Editing a Minibinder Against a HicA Family Toxin

The target is a bacterial HicA family toxin from a type II toxin-antitoxin system.

Target sequence: MKVRQALQAFDKPGLEIREGRDTLAFFRWEGQVVLWTKVPHKRGELKGKLPYLVRQQLRLNESQFRELITCPMGRREYIEVLRSKGLLPSSEE

Starting minibinder: SEEEEDIAKLMAEYIINLVRNGRIPIGAEQSKNAEEEEEEIGNTLKSMFDDLSRRGRRRLLRLLREAGLSEAAIRFLAALILKQ

Modelled complex:
Amino acid sequence: MKVRQALQAFDKPGLEIREGRDTLAFFRWEGQVVLWTKVPHKRGELKGKLPYLVRQQLRLNESQFRELITCPMGRREYIEVLRSKGLLPSSEE
Amino acid sequence: SEEEEDIAKLMAEYIINLVRNGRIPIGAEQSKNAEEEEEEIGNTLKSMFDDLSRRGRRRLLRLLREAGLSEAAIRFLAALILKQ
Repeated sequence: MKVRQALQAFDKPGLEIREGRDTLAFFRWEGQVVLWTKVPHKRGELKGKLPYLVRQQLRLNESQFRELITCPMGRREYIEVLRSKGLLPSSEE
Repeated sequence: SEEEEDIAKLMAEYIINLVRNGRIPIGAEQSKNAEEEEEEIGNTLKSMFDDLSRRGRRRLLRLLREAGLSEAAIRFLAALILKQ
């Protein structure tokens, strides 16, 4: 997995980007910061356990992470994943 | 810097959200989390701490105290970080 692919995966669900020592991405829902993740500024492959940490911090399994990277998952779909894991309130009718 | 101060605020908001939603079992309350969730939270907190300068870490702790987190709560969060 490349840093560029991760950045594209952060943009689709609408994560808020900040530039610190690393590139940080925060997911905000209804005014609350629910989760965040980071990737290094340096271009290239994510080394070691970094891809695992990014996936874990986004609270995704491997299949969902692939869907986020390969484009089927956008913000709406990501919100539904977080709801199914109890990280966001369930949608009511 | 302005950027690091903004980052520290966002990180504080994340921690406050975890506490308010019972994701961090601070105090006498029984752990509602599986061991895996505590590990994930600890990994995230360590990543956060590692990304801040010494000044940024002080800012983060100040923001948490201003939000009402006790010293015991702050020590608990630090202990989670050290387990990682």

All structures and binding effects here are computed estimates that experiments would have to confirm.

The first candidate makes the edits E3K, I7Y and D51W and is predicted to be neutral relative to the incumbent, the best design so far, which at this point is the starting binder. Binder position 3 loses its hydrogen bond to the backbone of target Glu19, while Tyr7, on the same first helix, bonds to the backbone of target Glu19 and Gly20. On the second helix, Trp51 gives up a salt bridge to target Lys38 but lies against target Arg21, Asp22, Leu24 and Lys38. Gains and losses plausibly cancel. Edits are kept only when they beat the incumbent, so these are dropped.

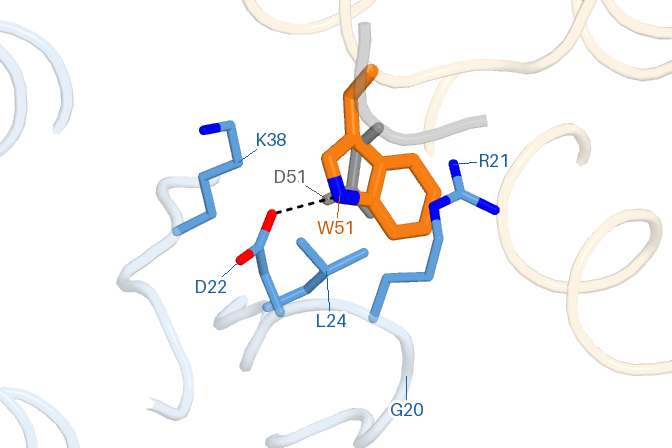
D51W near target Arg21, Asp22, Leu24 and Lys38, with the old side chain gray, the new one orange and target residues blue. Throughout, dashed lines are the polar contacts of just the one model drawn; the text counts only contacts that most of the models share.

The combination of E40N, M48F and L52D is predicted to be deleterious. Binder Asn40 adds contact with target Arg59, and Phe48 rests on target Trp36 as the methionine did. However, binder Ile7 and Leu10 lose touch with target Arg18, and Met11 with target Phe26. Changes in and just after the second helix may therefore disturb how the first is seated.

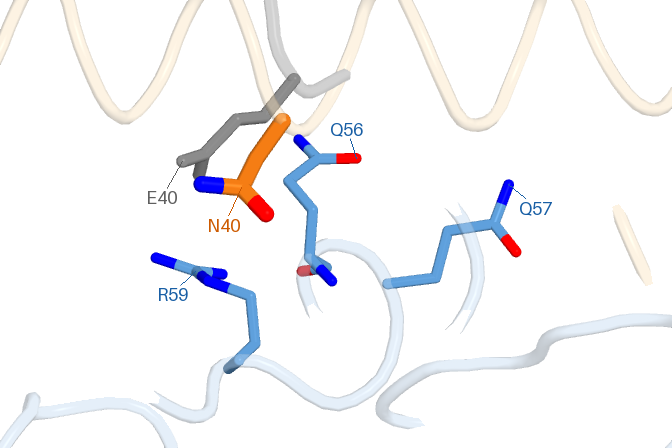
E40N beside target Gln56, Gln57 and Arg59.

Next come I7L, D51E and L52R, together predicted to be deleterious. Binder Leu7 trades target Arg18 for Phe26, which binder Met11 stops touching. Glu51 keeps the salt bridge to target Lys38 and adds contacts with target Arg21 and Leu24, while Arg52 only grazes the target. The rearranged packing of the first helix is a possible cause, though no edit is isolated.

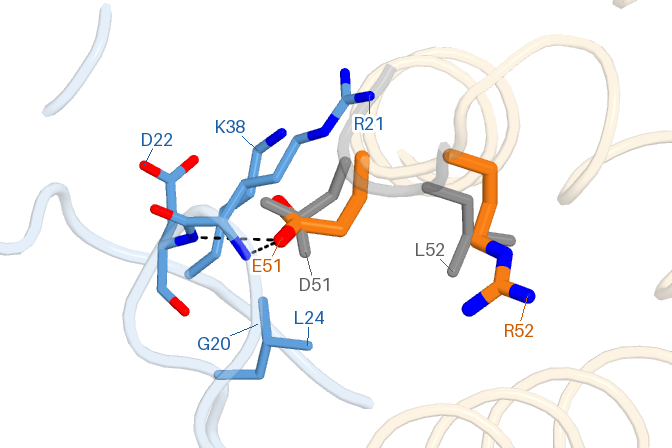
D51E and L52R near target Arg21, Asp22, Leu24 and Lys38.

For D6Y, Y14L and S53V, the predicted effect is strongly deleterious. Binder Tyr6 replaces a salt bridge to target Arg18 with packing and a hydrogen bond to target Glu16. Leu14 still meets the target strand from Val33 to Trp36, though a leucine offers less surface than an aromatic ring, and Val53 remains peripheral. Binder Thr44 also comes away from target Trp36. A lost charge pair and thinner cover over this strand could both contribute.

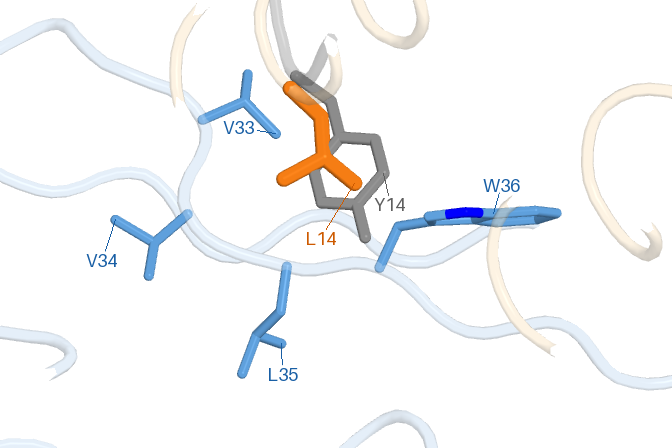
Y14L against target Val33, Val34, Leu35 and Trp36.

The candidate with E40Q and S53V is predicted to be deleterious. Binder Gln40 gains a hydrogen bond to the backbone of target Gln56 and touches target Arg59, while Val53 hardly meets the target. Yet binder Ile7, Met11 and Tyr14 lose their respective contacts with target Arg18, Phe26 and Trp36. A new bond at the edge apparently cannot pay for lost packing at the center.

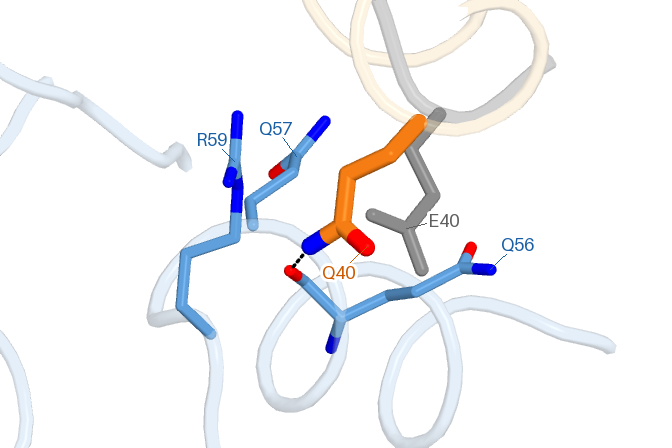
E40Q beside target Gln56, Gln57 and Arg59.

Introducing D6Q, N17I and E40S is predicted to be strongly deleterious. No reliable bound arrangement emerges, so we can reason only from the old contacts. Binder Asp6 paired with target Arg18, Asn17 lay against target Gln32, and Glu40 against target Gln56. Neutral glutamine cannot form the salt bridge, and isoleucine may be a poor neighbor for a polar side chain.

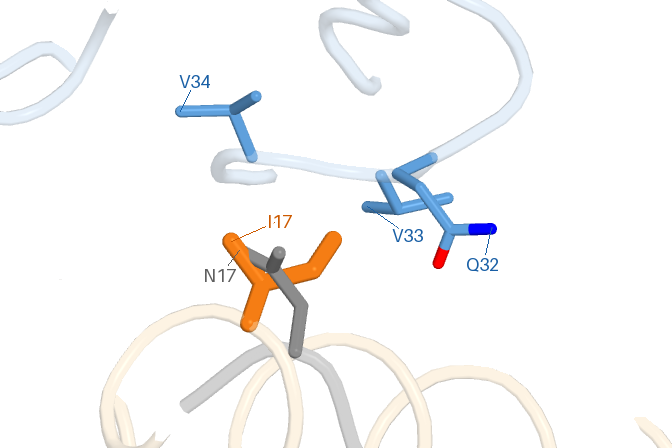
N17I near target Gln32, Val33 and Val34.

With E3N and M48E, the prediction is strongly deleterious. The binder's placement becomes uncertain. Its Glu3 had bonded to the backbone of target Glu19, and its Met48 had packed against target Trp36. A carboxylate is costly to strip of water, so it probably makes a poor substitute for methionine against the indole ring.

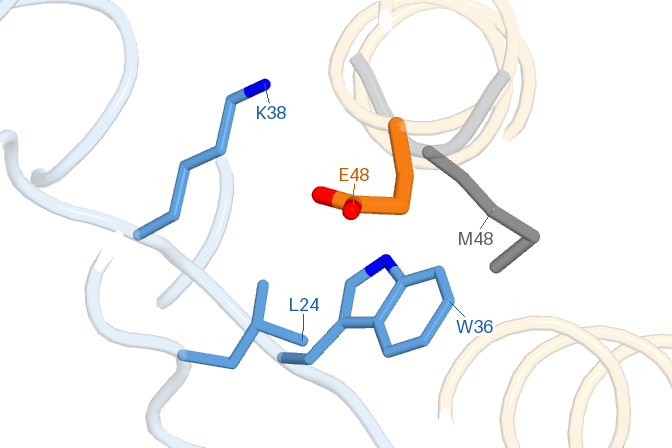
M48E among target Leu24, Trp36 and Lys38.

The pair M48Y and D51W is predicted to be strongly deleterious. The complex cannot be modelled with confidence. Since binder Trp51 appeared earlier in a neutral candidate, suspicion falls on Tyr48 or on the combination. Two bulky rings about a helical turn apart may crowd the space by target Trp36, where a flexible methionine fitted.

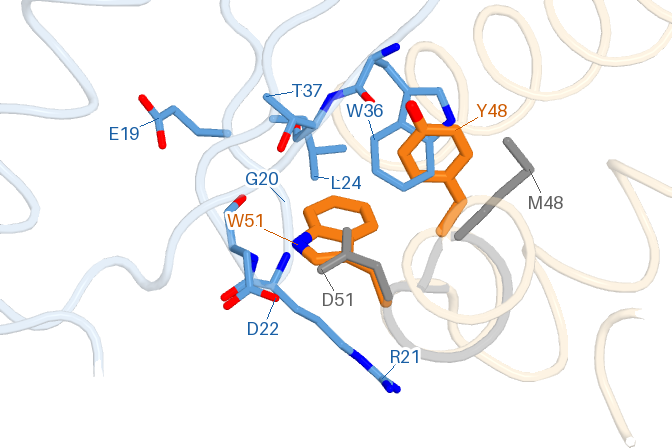
D51W and M48Y, laid onto the earlier design's pose, near target Arg21, Asp22, Leu24 and Trp36.

Now consider I7K with N43D, predicted to be strongly deleterious. The binder finds no convincing position on the target. Its Ile7 had packed against target Arg18 and Leu24, so lysine would put a positive charge beside an arginine. Binder Asn43 had no stable contact, which makes position 7 the likelier culprit.

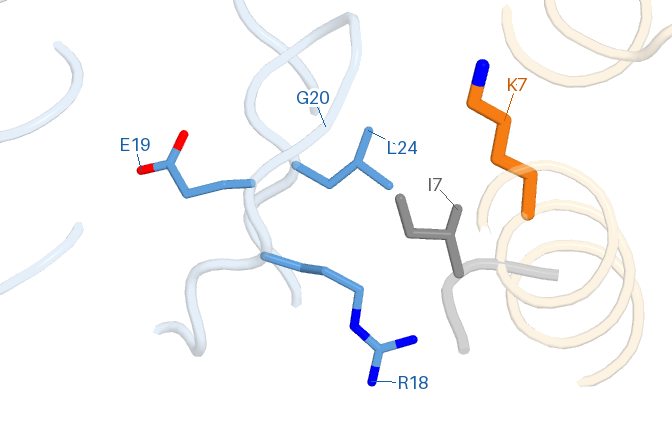
I7K near target Arg18, Glu19, Gly20 and Leu24.

R23E and E37T together give a strongly deleterious prediction. Binder Arg23, in a loop, sat near the like charge of target Arg59, so reversing it might have been expected to help, and binder Glu37 had no lasting contact. Even so, the modelled complex is unreliable. The old contacts do not explain this result.

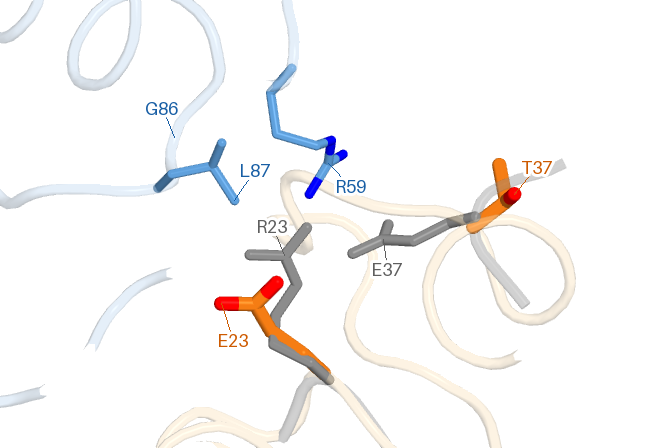
R23E and E37T, laid onto the earlier design's pose, with target Arg59, Gly86 and Leu87.

The edits R20N, E37Q and D51Q are predicted to be highly deleterious. No dependable binding geometry results. Of the three original binder residues, only Asp51 engaged the target consistently, through the backbone of Asp22 and a salt bridge to Lys38. Losing that bridge may contribute, but it is unlikely to be the whole story, since the neutral candidate with Trp51 also lacked it.

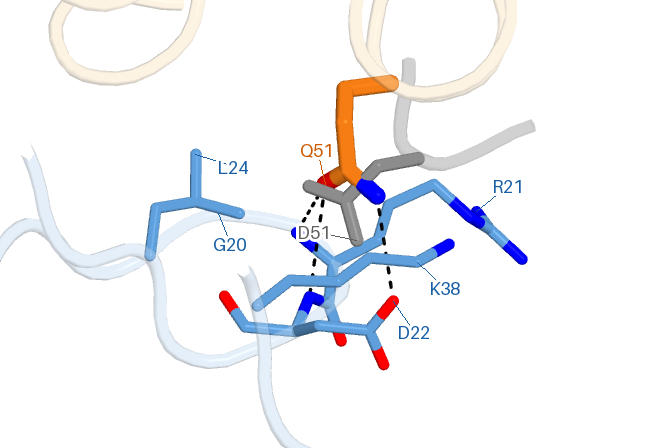
D51Q near target Arg21, Asp22, Leu24 and Lys38.

The candidate carrying I7T and T44E is predicted to be beneficial. Binder Thr7 lets go of target Leu24 but stays against Arg18 and gains a hydrogen bond to the backbone of target Glu19. Threonine is branched like isoleucine, with a hydroxyl that suits an exposed strand edge. Binder Glu44 keeps its packing on target Trp36 and adds a hydrogen bond, presumably to the indole NH. Binder Asp51 also picks up the backbone of target Arg21 and the side chain of Leu24. Adding polar bonds while retaining most packing probably explains the gain, though the two edits cannot be separated. This candidate becomes the incumbent.

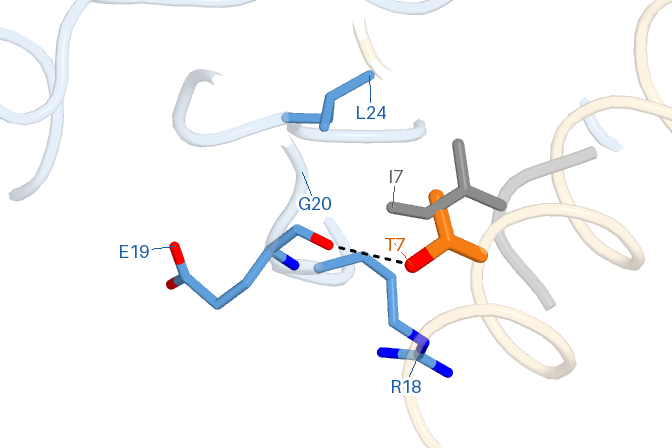
I7T near target Arg18, Glu19, Gly20 and Leu24.

On that background, E3L, E13D and D51E are predicted to be beneficial. Binder position 3, already marginal, now makes no regular contact. The shorter Asp13 retains the salt bridge to target Arg28 and the packing on Val33. Glu51 preserves the bonds to the backbone of target Arg21 and Asp22 and the bridge to Lys38. Elsewhere, binder Leu10 gains contact with target Glu16, and the backbone of Ser47 loses a bond to target Lys38. These modest changes do not clearly explain the gain, and D51E also appeared in a deleterious candidate, so context seems to matter. All three edits pass into the new incumbent.

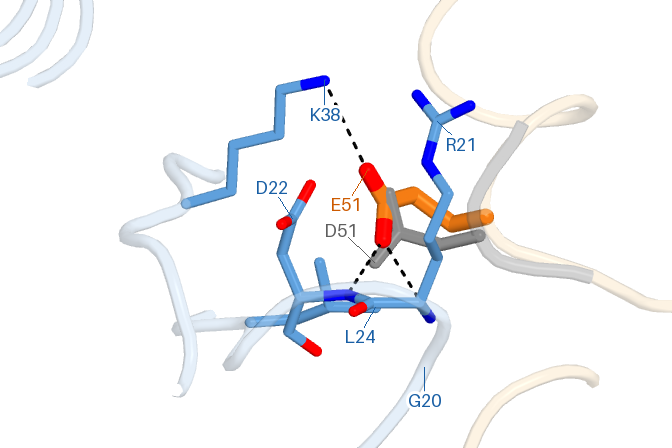
D51E near target Arg21, Asp22, Leu24 and Lys38.

Applying T7N, L10E and D50L is predicted to be strongly deleterious. Binder Asn7 keeps the bond to the backbone of target Glu19 but shifts from Arg18 to Leu24, and Leu50 only brushes target Arg21. Glu10 forms salt bridges with target Arg18 and Arg28, yet it also lies near the negative Glu16 and against Phe26. Binder Asn17 and Glu44 lose their hydrogen bonds to target Val33 and Trp36. The new bridges seem not to repay placing a charge where leucine packed.

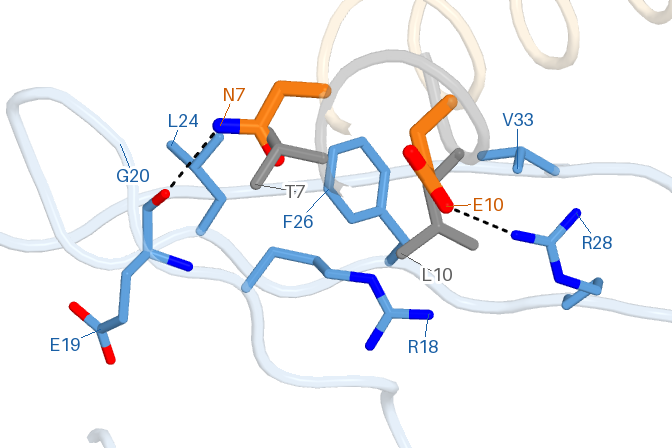
L10E and T7N near target Arg18, Glu19, Leu24, Phe26 and Arg28.

For T7I, D50S and E51D, the outcome is predicted to be strongly deleterious. The binder has no well-defined placement. Its Asp50 scarcely met the target, while the other edits restore starting residues: Ile7 has no hydroxyl for the backbone of target Glu19, and Asp51 has a shorter reach. Both were accommodated in the starting complex, so their effect may depend on the edits around them.

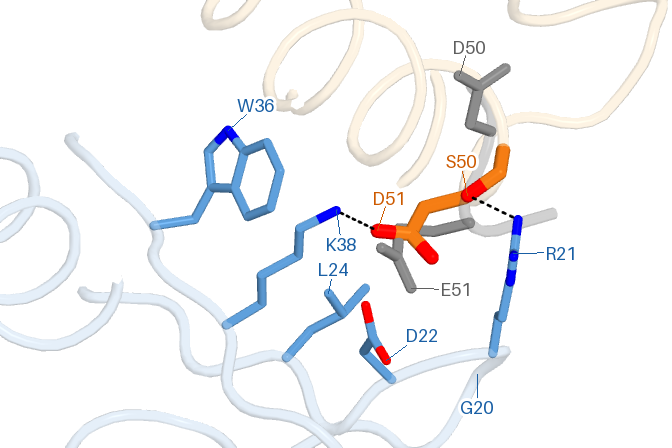
E51D and D50S near target Arg21, Asp22, Leu24 and Lys38.

Taken together, M11W, R20Q and D50E are predicted to be deleterious. Binder Trp11 spreads over target Leu24, Phe26 and Trp36, where methionine touched only Phe26. The backbone of Glu50 bonds to target Arg21, and Gln20 stays peripheral. Meanwhile binder Thr7, Leu10 and Asn17 lose their respective contacts with target Arg18, Glu16 and Val33. The large ring may fill its own site at the cost of displacing the helix.

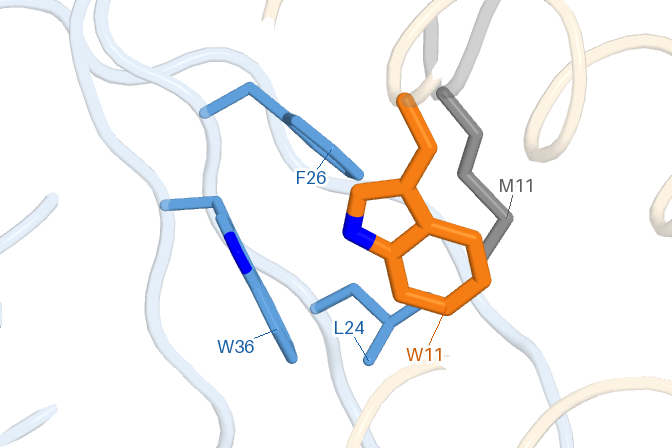
M11W against target Leu24, Phe26 and Trp36.

A strongly deleterious effect is predicted for T7I, M11Q and E51D. The bound structure is too uncertain to read. The same two reversions now accompany a polar glutamine where binder Met11 packed against target Phe26. Their recurrence suggests that Thr7, Glu51 or both matter to the incumbent, although each candidate with this pair carries a third edit.

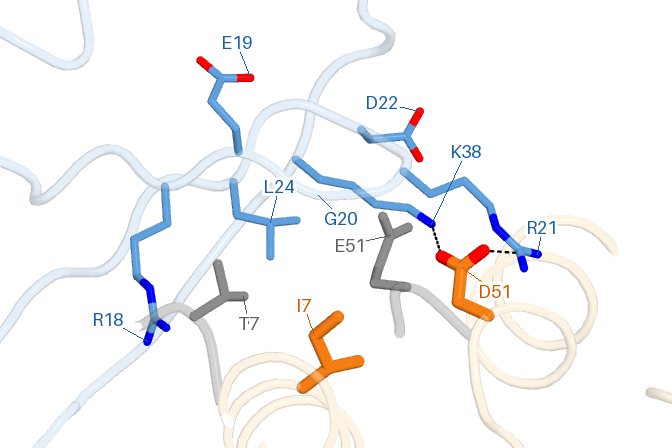
E51D and T7I near target Arg18, Glu19, Arg21, Asp22 and Lys38.

The pairing of S47D and E51H is predicted to be deleterious. Binder Asp47 turns a hydrogen bond with target Lys38 into a salt bridge, while His51 gives up its own bridge to that lysine and its bonds to the backbone of target Arg21. Binder Thr7 and Leu10 also slip from target Arg18 and Glu16. Relocating the charge pair appears not to replace the grip on the target's loop.

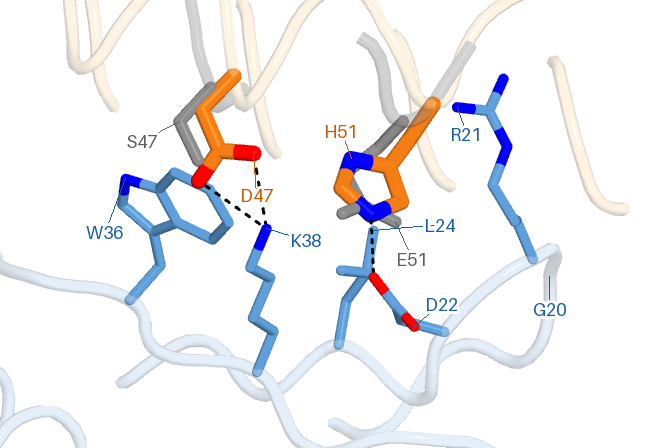
E51H and S47D near target Arg21, Asp22, Trp36 and Lys38.

Combining E44W, S47E and E51R is predicted to be strongly deleterious. No trustworthy complex is obtained. Binder Trp44 lacks the carboxylate that bonded to target Trp36, Glu47 replaces the small serine beside target Lys38, and Arg51 would bring positive charge toward that lysine and target Arg21. Any of these could unsettle the second helix.

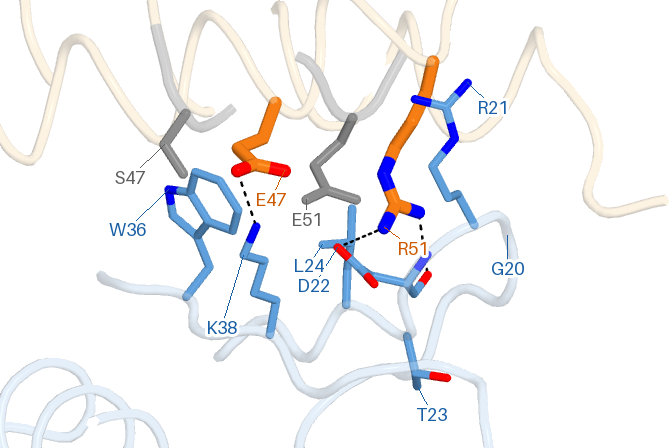
E51R and S47E near target Arg21, Asp22, Trp36 and Lys38.

The best design overall carries E3L, I7T, E13D, T44E and D51E. Its interface is modelled with confidence, and it is predicted to bind far better than the starting design.

Final minibinder: SELEEDTAKLMADYIINLVRNGRIPIGAEQSKNAEEEEEEIGNELKSMFDELSRRGRRRLLRLLREAGLSEAAIRFLAALILKQ

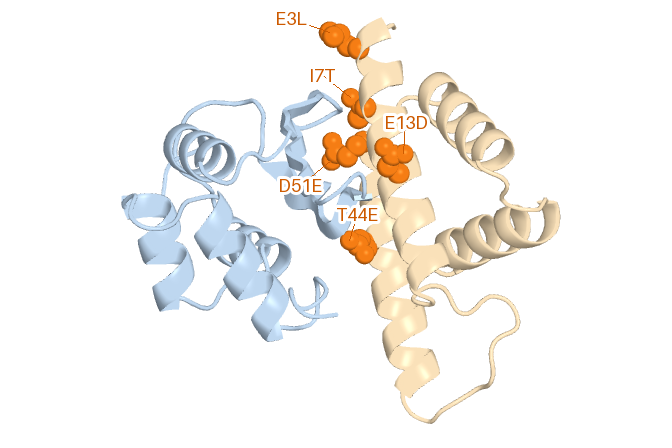
The whole final complex, with the target pale blue, the binder pale orange and side chains that differ from the start as orange spheres.

The predictions favor a binder that covers the target's strands with nonpolar side chains and surrounds that patch with polar bonds. Binder Leu10 and Met11 cover target Phe26, Tyr14 lies along target Val33 to Trp36, and Met48 packs against Trp36. Around them, the favored binder residues are a small hydroxyl-bearing threonine at 7 for the backbone of target Glu19, an acid at 13 for Arg28, asparagine at 17 for the backbone of Val33, and glutamate at 44 for Trp36. Serine at 47 and glutamate at 51 engage target Lys38, with the latter also holding the loop at Arg21 and Asp22.

Because the edits came in groups, these preferences are inferences. The predictions argue against charge at binder positions 10 and 48, aromatic bulk at 11 and 48, a smaller side chain at 14, and positive charge at 7 or 51. They also give little reason to pursue extra contacts with target Gln56 and Arg59 at the expense of the central packing.